Side-chain replacements in an antibody Fv against a histidine triad nucleotide-binding protein

The target was a bacterial histidine triad nucleotide-binding protein: MSEKDCIFCKIIAGEFNTEFIVDEPEYVAFHDINPKAPVHALVVPKEHFASLNEINDPMLMGKLLEGVKKTAQKLGVGENFRTVVNTGKGAGQVVFHAHFHVLGGKVLP

The starting Fv, with heavy (HC) and light (LC) chains each numbered sequentially, was: VH: EVQLQQSGAELARPGASVKLSCKASGYTFTNYLMQWVKQRPGQGLEWIGAIYPGSGSTRYIQNFKGKATLTADKSSSTAYMQLSSLASEDSAVYYCARLNLDDFGDVRLYWGQGTSVTVSS VL: DIVMTQSPASLSMAIGEKVTIRCITSTDKYSYINWYQQKPGEPPKLLISELPGRAPGVPSRFSSSGYGTDFVFTIENMLSEDVADYYCLQIREIVSTFGGGTKLEIK

Predicted starting complex, target first:
Amino acid sequence: MSEKDCIFCKIIAGEFNTEFIVDEPEYVAFHDINPKAPVHALVVPKEHFASLNEINDPMLMGKLLEGVKKTAQKLGVGENFRTVVNTGKGAGQVVFHAHFHVLGGKVLP
Amino acid sequence: EVQLQQSGAELARPGASVKLSCKASGYTFTNYLMQWVKQRPGQGLEWIGAIYPGSGSTRYIQNFKGKATLTADKSSSTAYMQLSSLASEDSAVYYCARLNLDDFGDVRLYWGQGTSVTVSS
Amino acid sequence: DIVMTQSPASLSMAIGEKVTIRCITSTDKYSYINWYQQKPGEPPKLLISELPGRAPGVPSRFSSSGYGTDFVFTIENMLSEDVADYYCLQIREIVSTFGGGTKLEIK
């Protein structure tokens, strides 16, 4: 389910000509355009969920975390990476489509 | 170092069209939404619409459908807005603004310097 | 339709006085508030973003408070350089909605 004004739904639909690191039936992975580490990617469900709290299917949650690991391995940080999920405005979520940050390529603070 | 360089002032007659440009530098043009904003003399700011530069897809507020046409040229990193059927109420400064949505940074707009459009008979 | 109600529309203050500008929005869903200053002939300049806060280089006399749909922008100890128009802005995904603005003048 997509939202007409959701940036990530538009990325998944090809509106930004984004090159995907991983493209699976349930999710995509792509580089964050504002990287905070030498490796900074996003793992994003293709279905629109406003936040982690709206994902109710444990199987999808598992596939998303497998996607995080696959993405980290493809980007050469499979041995050392951080995963961040910002849930809600109060936690710093600014795009309201659930997404998992993958950060690596240096010692993280 | 985000820079948005807008085209020069336009003087036009009623009924004509003008095409304004906004050249982007300091970032990857196709990665960010470009918005357009109108400001009539001595008045407030009014959102016109936005363009997805990668696909050329657009979103307009109702009042500007048929008035404004947004396009983008990926090869020159330039966004355009054409204003058609100009009337006195179209006399304004027009800004392009790049949307920034960053979980670890900020939520804001980066503004061009504005282009003045004057419609006179 | 999203509505941003900014008040007052104009304000005359003496140097050293406290300036208060209020902005009320019809929804807080999926949105962030910015405060911009605009001087004649210039584009708007960001003063405060709800995330992460005061922009780099902006003096601490500028602040914002509030939550949900009701926000207050404050200038402590007004200076002559603060004469400008002020706007609140709601960024809601790809759409931006502006308050009507506040013209700030020296009394």

All structures and binding outcomes were computational estimates, and none was measured.

The mutant HC N31R/S55N/L101I with LC V95I was far less likely to bind, by the model, than the starting design, which remained the template. HC S55 had hydrogen-bonded to target E15, HC N31 and L101 had rested against target I33 and V95, and LC V95 had grazed target D5. No reliable complex emerged to show which replacement mattered.

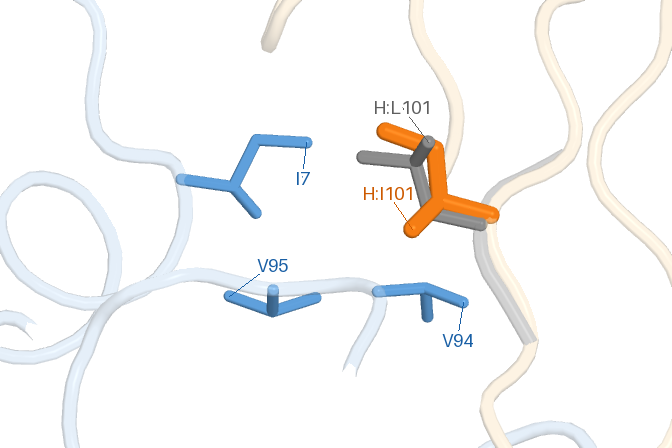
HC L101I beside target I7, V94 and V95, with the old side chain gray, the new one orange and the target blue. Only one of the repeated predictions is pictured each time, with dashes for its possible hydrogen bonds; the text goes by what most predictions agree on, which may be fewer bonds.

Combining HC N31M/F104H with LC I94N was predicted to be severely damaging, and the binding mode became uncertain. In the template, HC F104, in CDR-H3, lay among target K36, H40, V84 and H101, while LC I94 met target D5 and I7. Making both side chains more polar may have weakened this packing.

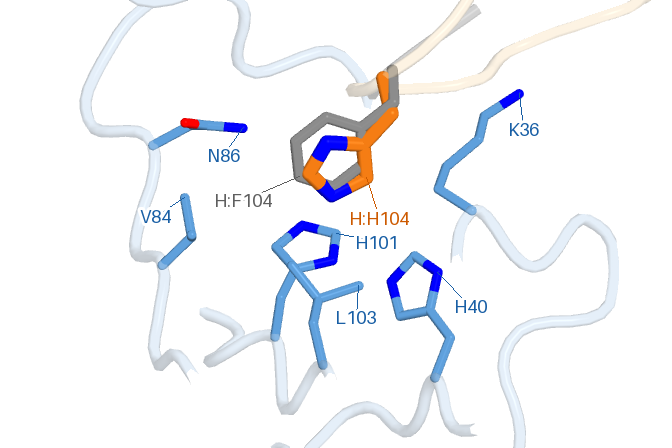
HC F104H with target K36, H40, V84, N86, H101 and L103.

HC Y52F/V107L with LC S31A was predicted to be neutral and was not retained. HC F52 kept target F16 and exchanged K10 for I7, while HC L107 only brushed target V94. LC A31 still hydrogen-bonded to target K89, since that bond used the binder's backbone and needed no serine hydroxyl.

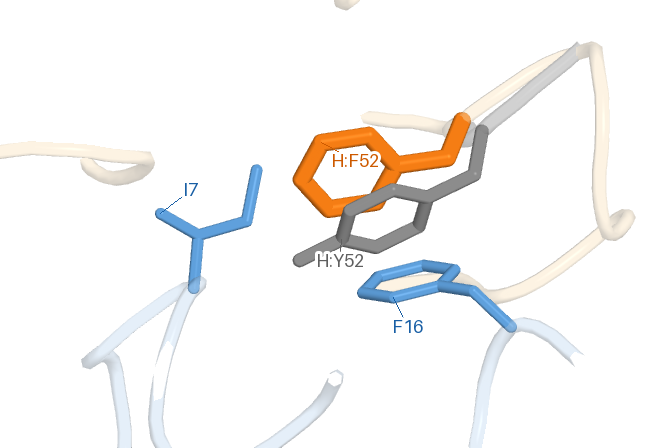
HC Y52F near target I7 and F16, with the old binder superimposed on the new pose.

With HC L33G/D102A/G105E and LC Y30F, predicted affinity fell steeply. The replacements removed the HC D102 salt bridge to target K36, the HC L33 side chain near target F16 and the hydroxyl of LC Y30, which lay against target A50 and F96. They also put a charge where HC G105 had skirted target K36. The complex was too uncertain to separate these effects.

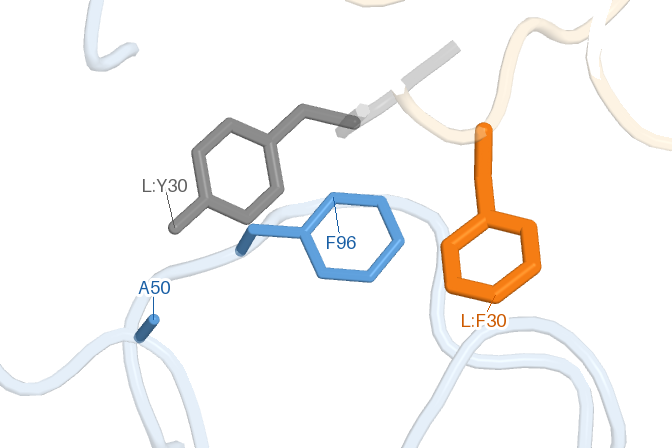
LC Y30F near target A50 and F96, with the mutant superimposed on the earlier pose.

The mutant HC Y52F/D102S/V107L ranked level with the template, which was kept. HC S102 gave up the salt bridge to target K36 but stayed against N34, suggesting that the charge was dispensable. HC F52 contacted target K10, E15 and F16, HC L107 held target V94, and HC N100 gained a hydrogen bond to target N34.

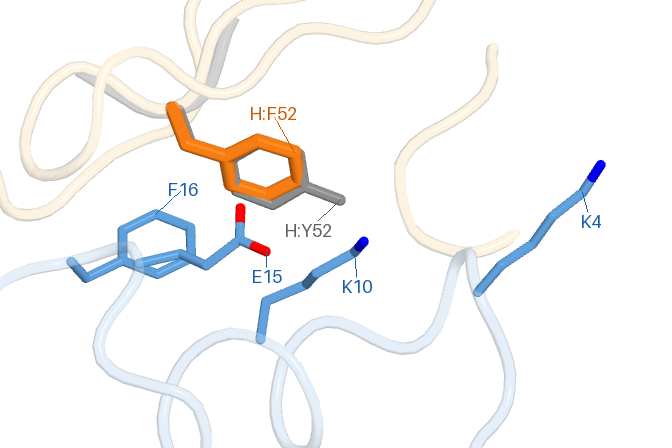
HC Y52F with target K4, K10, E15 and F16.

HC Y32I/L101E/F104Q with LC V95H ranked far lower and could not be placed reliably on the target. Isoleucine could not reproduce the side-chain hydrogen bonding available to HC Y32 beside target N34. Polar groups also replaced the hydrophobic surfaces of HC L101, against target V95, and HC F104, against target V84 and H101, which was plausibly costly.

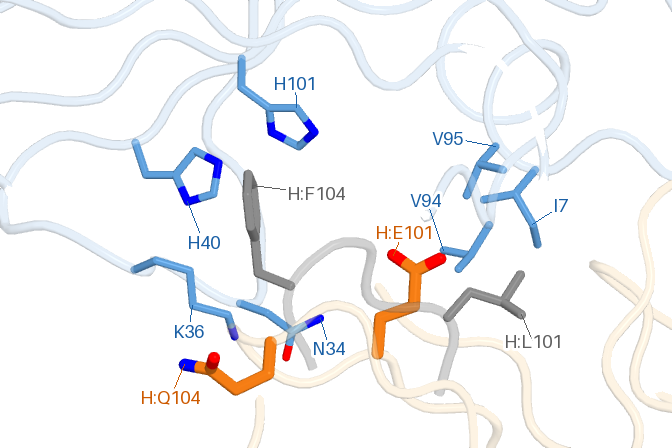
HC F104Q and L101E near target I7, N34, K36, H40, V94, V95 and H101, with the mutant overlaid on the earlier pose.

For HC F104Y with LC S31D/I94F, the prediction was deleterious. HC Y104 kept target K36, H40 and H101 but lost V84, and LC F94 exchanged target I7 for K10. LC D31 preserved the backbone bond to target K89. Elsewhere, HC S57 lost its hydrogen bond to target E15 and HC L101 left target V95, so the cost may have been spread across the interface.

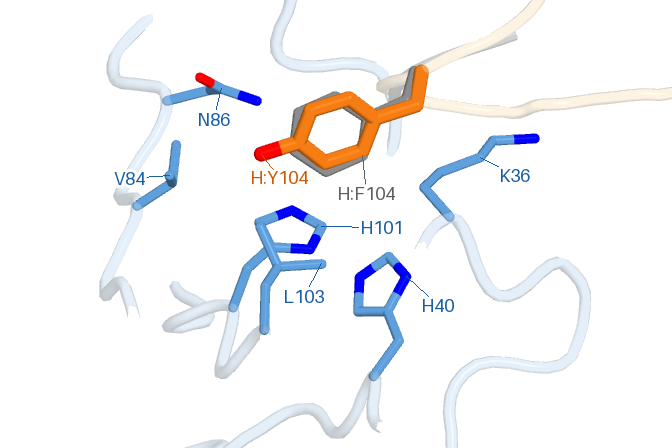
HC F104Y among target K36, H40, V84, N86, H101 and L103.

The model rated HC Y32H/S57T/F104Y with LC Y32E much less likely to bind and gave no dependable complex. LC Y32, in CDR-L1, had covered target K89, V94 and F96, a largely hydrophobic surface that probably suited glutamate poorly. The HC replacements also altered hydrogen-bond partners of target N34 and E15, leaving the cause open.

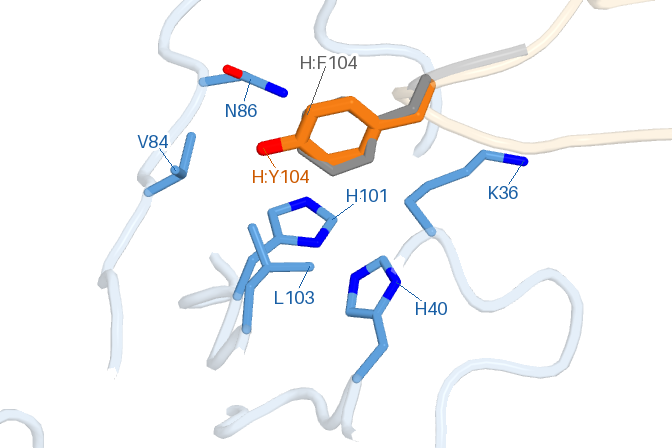
HC F104Y shown with target K36, H40, V84, N86, H101 and L103.

Predicted affinity dropped sharply for HC N100L/F104T with LC Y32E/E93W, whose binding mode was unresolved. The mutant lacked both the HC F104 ring beside target H101 and the LC Y32 ring beside target F96, a likely source of lost packing. It also put a bulky tryptophan where LC E93 had met target D5.

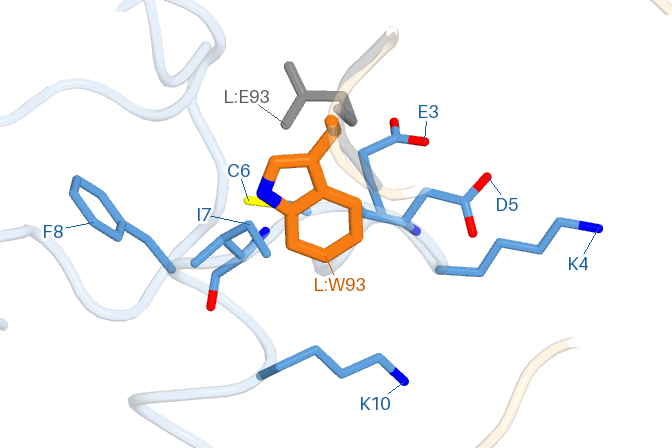
LC E93W near target E3, K4, D5, C6, I7, F8 and K10, with the mutant superimposed on the earlier pose.

HC N31L/D103G with LC L51T/E93N ranked lower. HC D103 had hydrogen-bonded to target N86, H99, H101 and the V94 backbone, whereas glycine made only glancing contacts. Losing this network was the likeliest cause, and new bonds from LC N93 to the target D5 and I7 backbone evidently did not compensate. HC L31 kept target I33, while LC T51 lost light contacts with target G92 and V94.

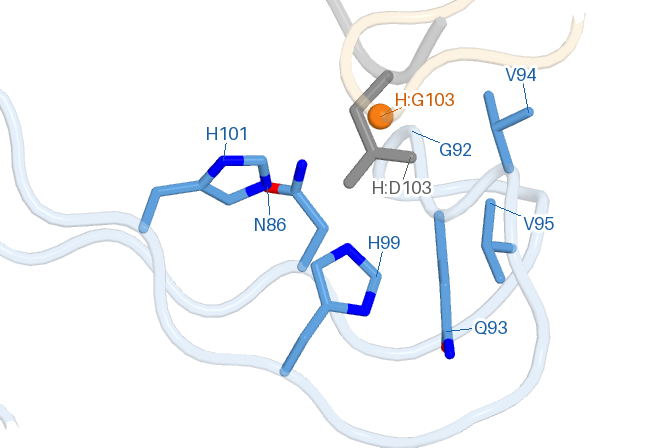
HC D103G with target N86, G92, Q93, V94, V95, H99 and H101.

The combination of HC N31D/L33F/Y52F and LC I94L was predicted to be tolerated, without displacing the template. HC F33 reached target I7 and F16, where leucine had only grazed F16, and HC D31 stayed on target I33. However, LC L94 moved from target D5 and I7 to K10, HC F52 lost target K10, and HC L101 lost target V95. Gains and losses appeared to cancel.

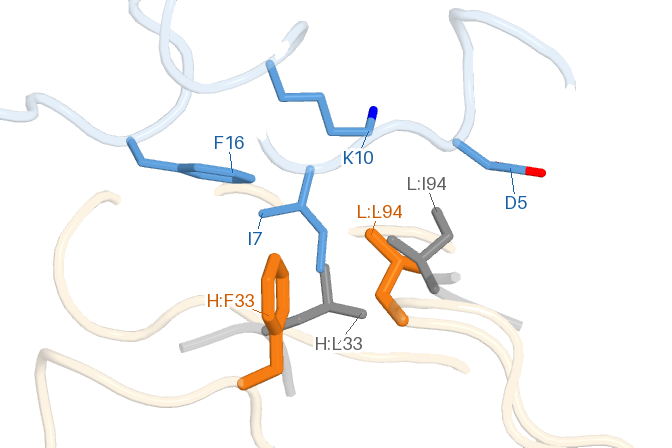
LC I94L and HC L33F with target D5, I7, K10 and F16.

HC D102S with LC Y30R/I94F was predicted to be strongly deleterious, and no trustworthy complex formed. Because HC D102S had appeared in a neutral mutant, the LC replacements were more suspect. Arginine brought a charge to the nonpolar patch of target A50 and F96, and phenylalanine added bulk beside target D5 and I7.

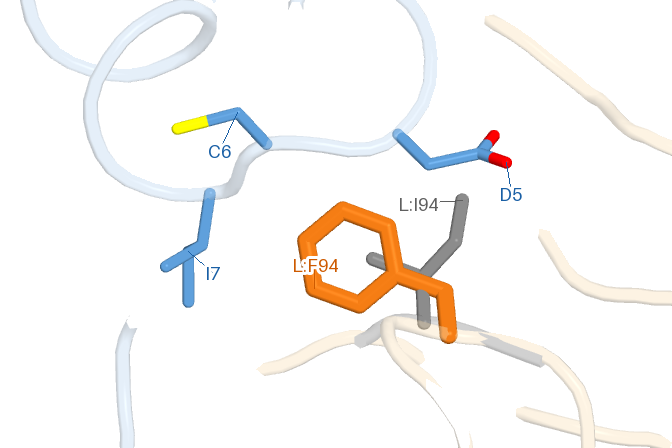
LC I94F beside target D5, C6 and I7.

Predicted affinity was essentially unchanged by HC T30V/F104Y with LC E50Q, and the template stayed. LC Q50, in CDR-L2, substituted a hydrogen bond for the salt bridge to target K89, and HC V30 remained marginal to target F16. HC Y104 again lost target V84, so that loss alone probably did not explain the earlier tyrosine mutants.

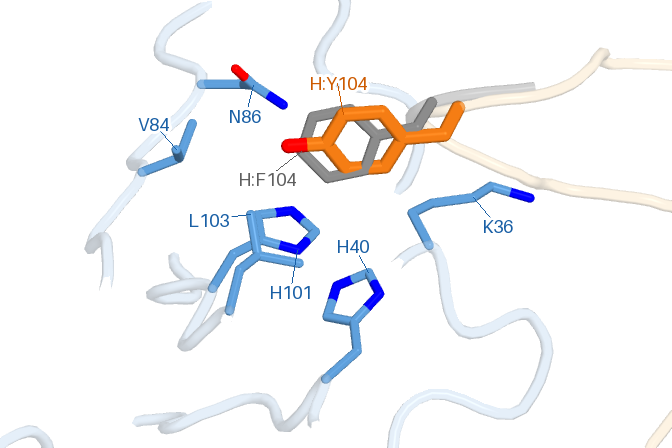
HC F104Y and target K36, H40, V84, N86, H101 and L103.

HC N31W/L33S/L101W was less likely to bind, by the model. Both tryptophans extended their contacts, HC W31 to target I11 as well as I33, and HC W101 to target V94 as well as V95. Yet HC S33 lost touch with target F16, and the HC S57 hydrogen bond switched from target E15 to K10. The added bulk may have shifted the fit.

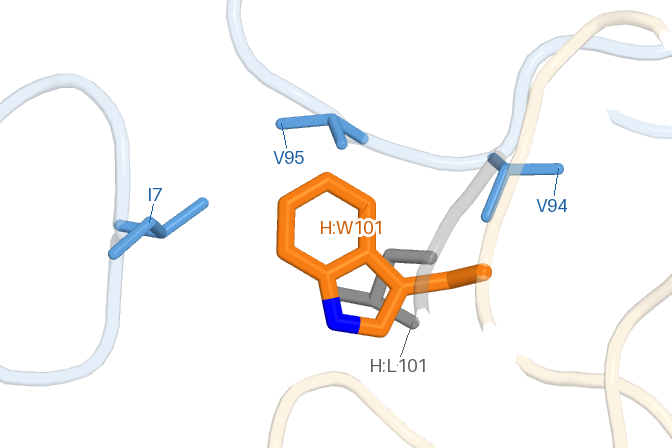
HC L101W with target I7, V94 and V95.

The mutant HC N31L/Y52F/D102S with LC S31Q was predicted to be beneficial and became the template. HC L31 offered target I33 a hydrophobic partner, HC F52 lay against target K10, E15 and F16, and HC S102 kept target N34 without the K36 salt bridge. LC Q31 retained the backbone bond to target K89, while LC E93 left the like-charged target D5 for V95 and the I7 backbone. HC Y52F/D102S had appeared in a neutral mutant, so the other replacements may have contributed, but none was isolated.

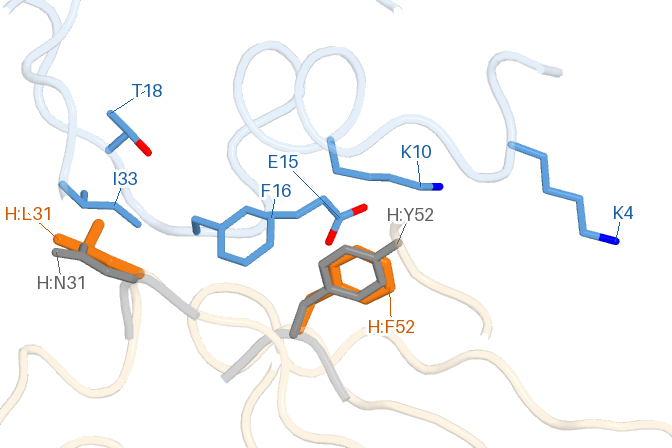
HC Y52F and N31L with target K4, K10, E15, F16, T18 and I33.

On this template, HC F52M/N100V with LC Y32F raised predicted affinity, and all three replacements were carried forward. HC M52 kept target K10, E15 and F16, while HC L33 and P53 closed against target F16, perhaps accommodated by the flexible methionine. LC F32 lost the hydrogen bond to the target Q93 backbone but still covered K89, V94 and F96, suggesting that the ring mattered more than the hydroxyl. HC V100 remained peripheral to target N34.

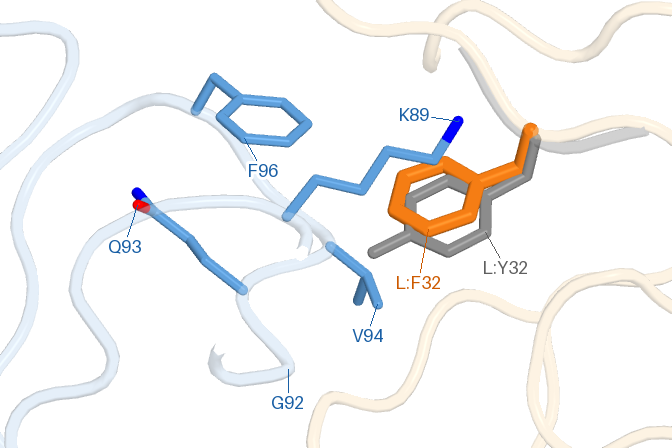
LC Y32F with target K89, G92, Q93, V94 and F96.

HC V100I/L101I with LC E50W/I94Y ranked far below the new template, with no credible binding mode. Tryptophan removed the LC E50 salt bridge to target K89, and tyrosine may have crowded the site of LC I94 among target D5, I7 and K10. HC L101I, beside target I7 and V95, again accompanied a steep predicted loss, though never on its own.

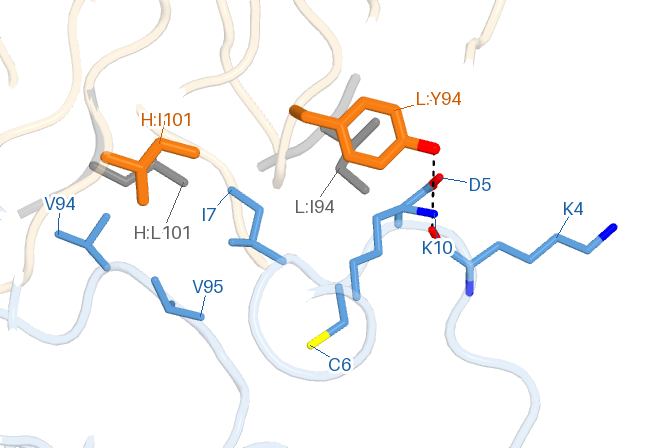
LC I94Y and HC L101I with target K4, D5, C6, I7, K10, V94 and V95.

HC F104L with LC E50K/E93I was predicted to be highly damaging and was not kept. HC L104 held target H40 and H101 and reached L103, but lost K36 and V84. LC K50 met target V94 in place of K89, whose charge probably repelled it. LC I93 lost the hydrogen bonds to the target I7 and F96 backbone, and HC D103 lost its bond to target N86.

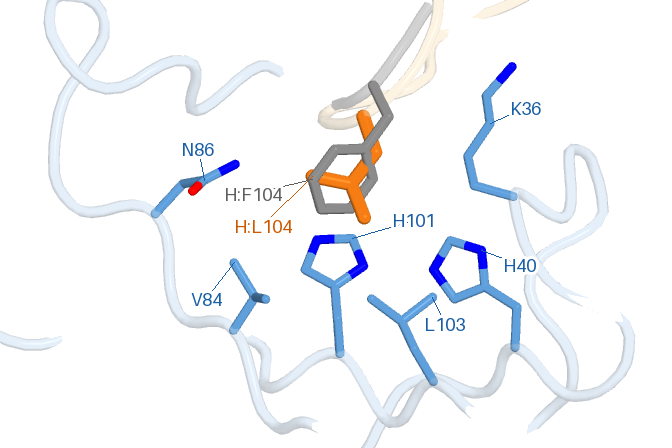
HC F104L among target K36, H40, V84, N86, H101 and L103.

The best design carried HC N31L/Y52M/N100V/D102S and LC S31Q/Y32F, and ranked far higher than the starting Fv, with a confidently predicted interface: VH: EVQLQQSGAELARPGASVKLSCKASGYTFTLYLMQWVKQRPGQGLEWIGAIMPGSGSTRYIQNFKGKATLTADKSSSTAYMQLSSLASEDSAVYYCARLVLSDFGDVRLYWGQGTSVTVSS VL: DIVMTQSPASLSMAIGEKVTIRCITSTDKYQFINWYQQKPGEPPKLLISELPGRAPGVPSRFSSSGYGTDFVFTIENMLSEDVADYYCLQIREIVSTFGGGTKLEIK

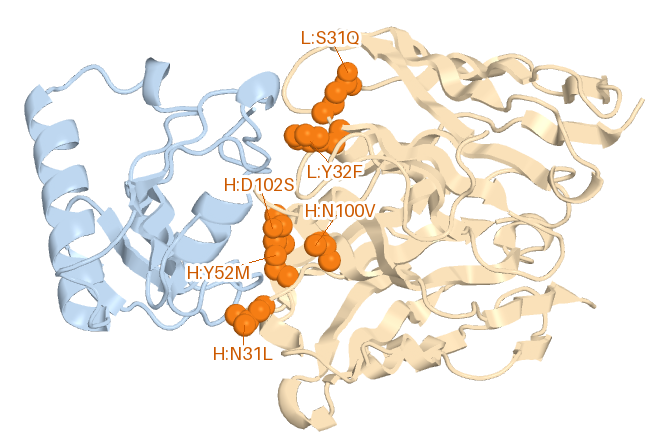
The whole final complex, with the target pale blue, the binder pale orange and side chains that differ from the start as orange spheres.

For this target, the predictions favored a CDR-H3 with aspartate at HC 103, bonded to target N86, H99 and H101, and phenylalanine at HC 104, against target H40, V84 and H101. They favored aromatic rings at LC 30 and 32 over target F96, leucine at HC 31 and 101 against target I33 and V95, methionine at HC 52 beside target F16, and an aliphatic residue at LC 94 near target I7. The best design also kept HC S55 and S57 bonded to target E15, HC Y32 to target N34, HC R59 paired with target D5, LC E93 bonded to the target backbone, and LC E50 paired with target K89, where glutamine was tolerated. The salt bridge to target K36 appeared unnecessary. Although every replacement was tested in combination, the predictions argued against removing the HC D103 side chain, small or polar residues at HC 104 other than possibly tyrosine, charges at LC 30 or 32, lysine at LC 50, aromatic bulk at LC 94, and exchanging the leucine at HC 101.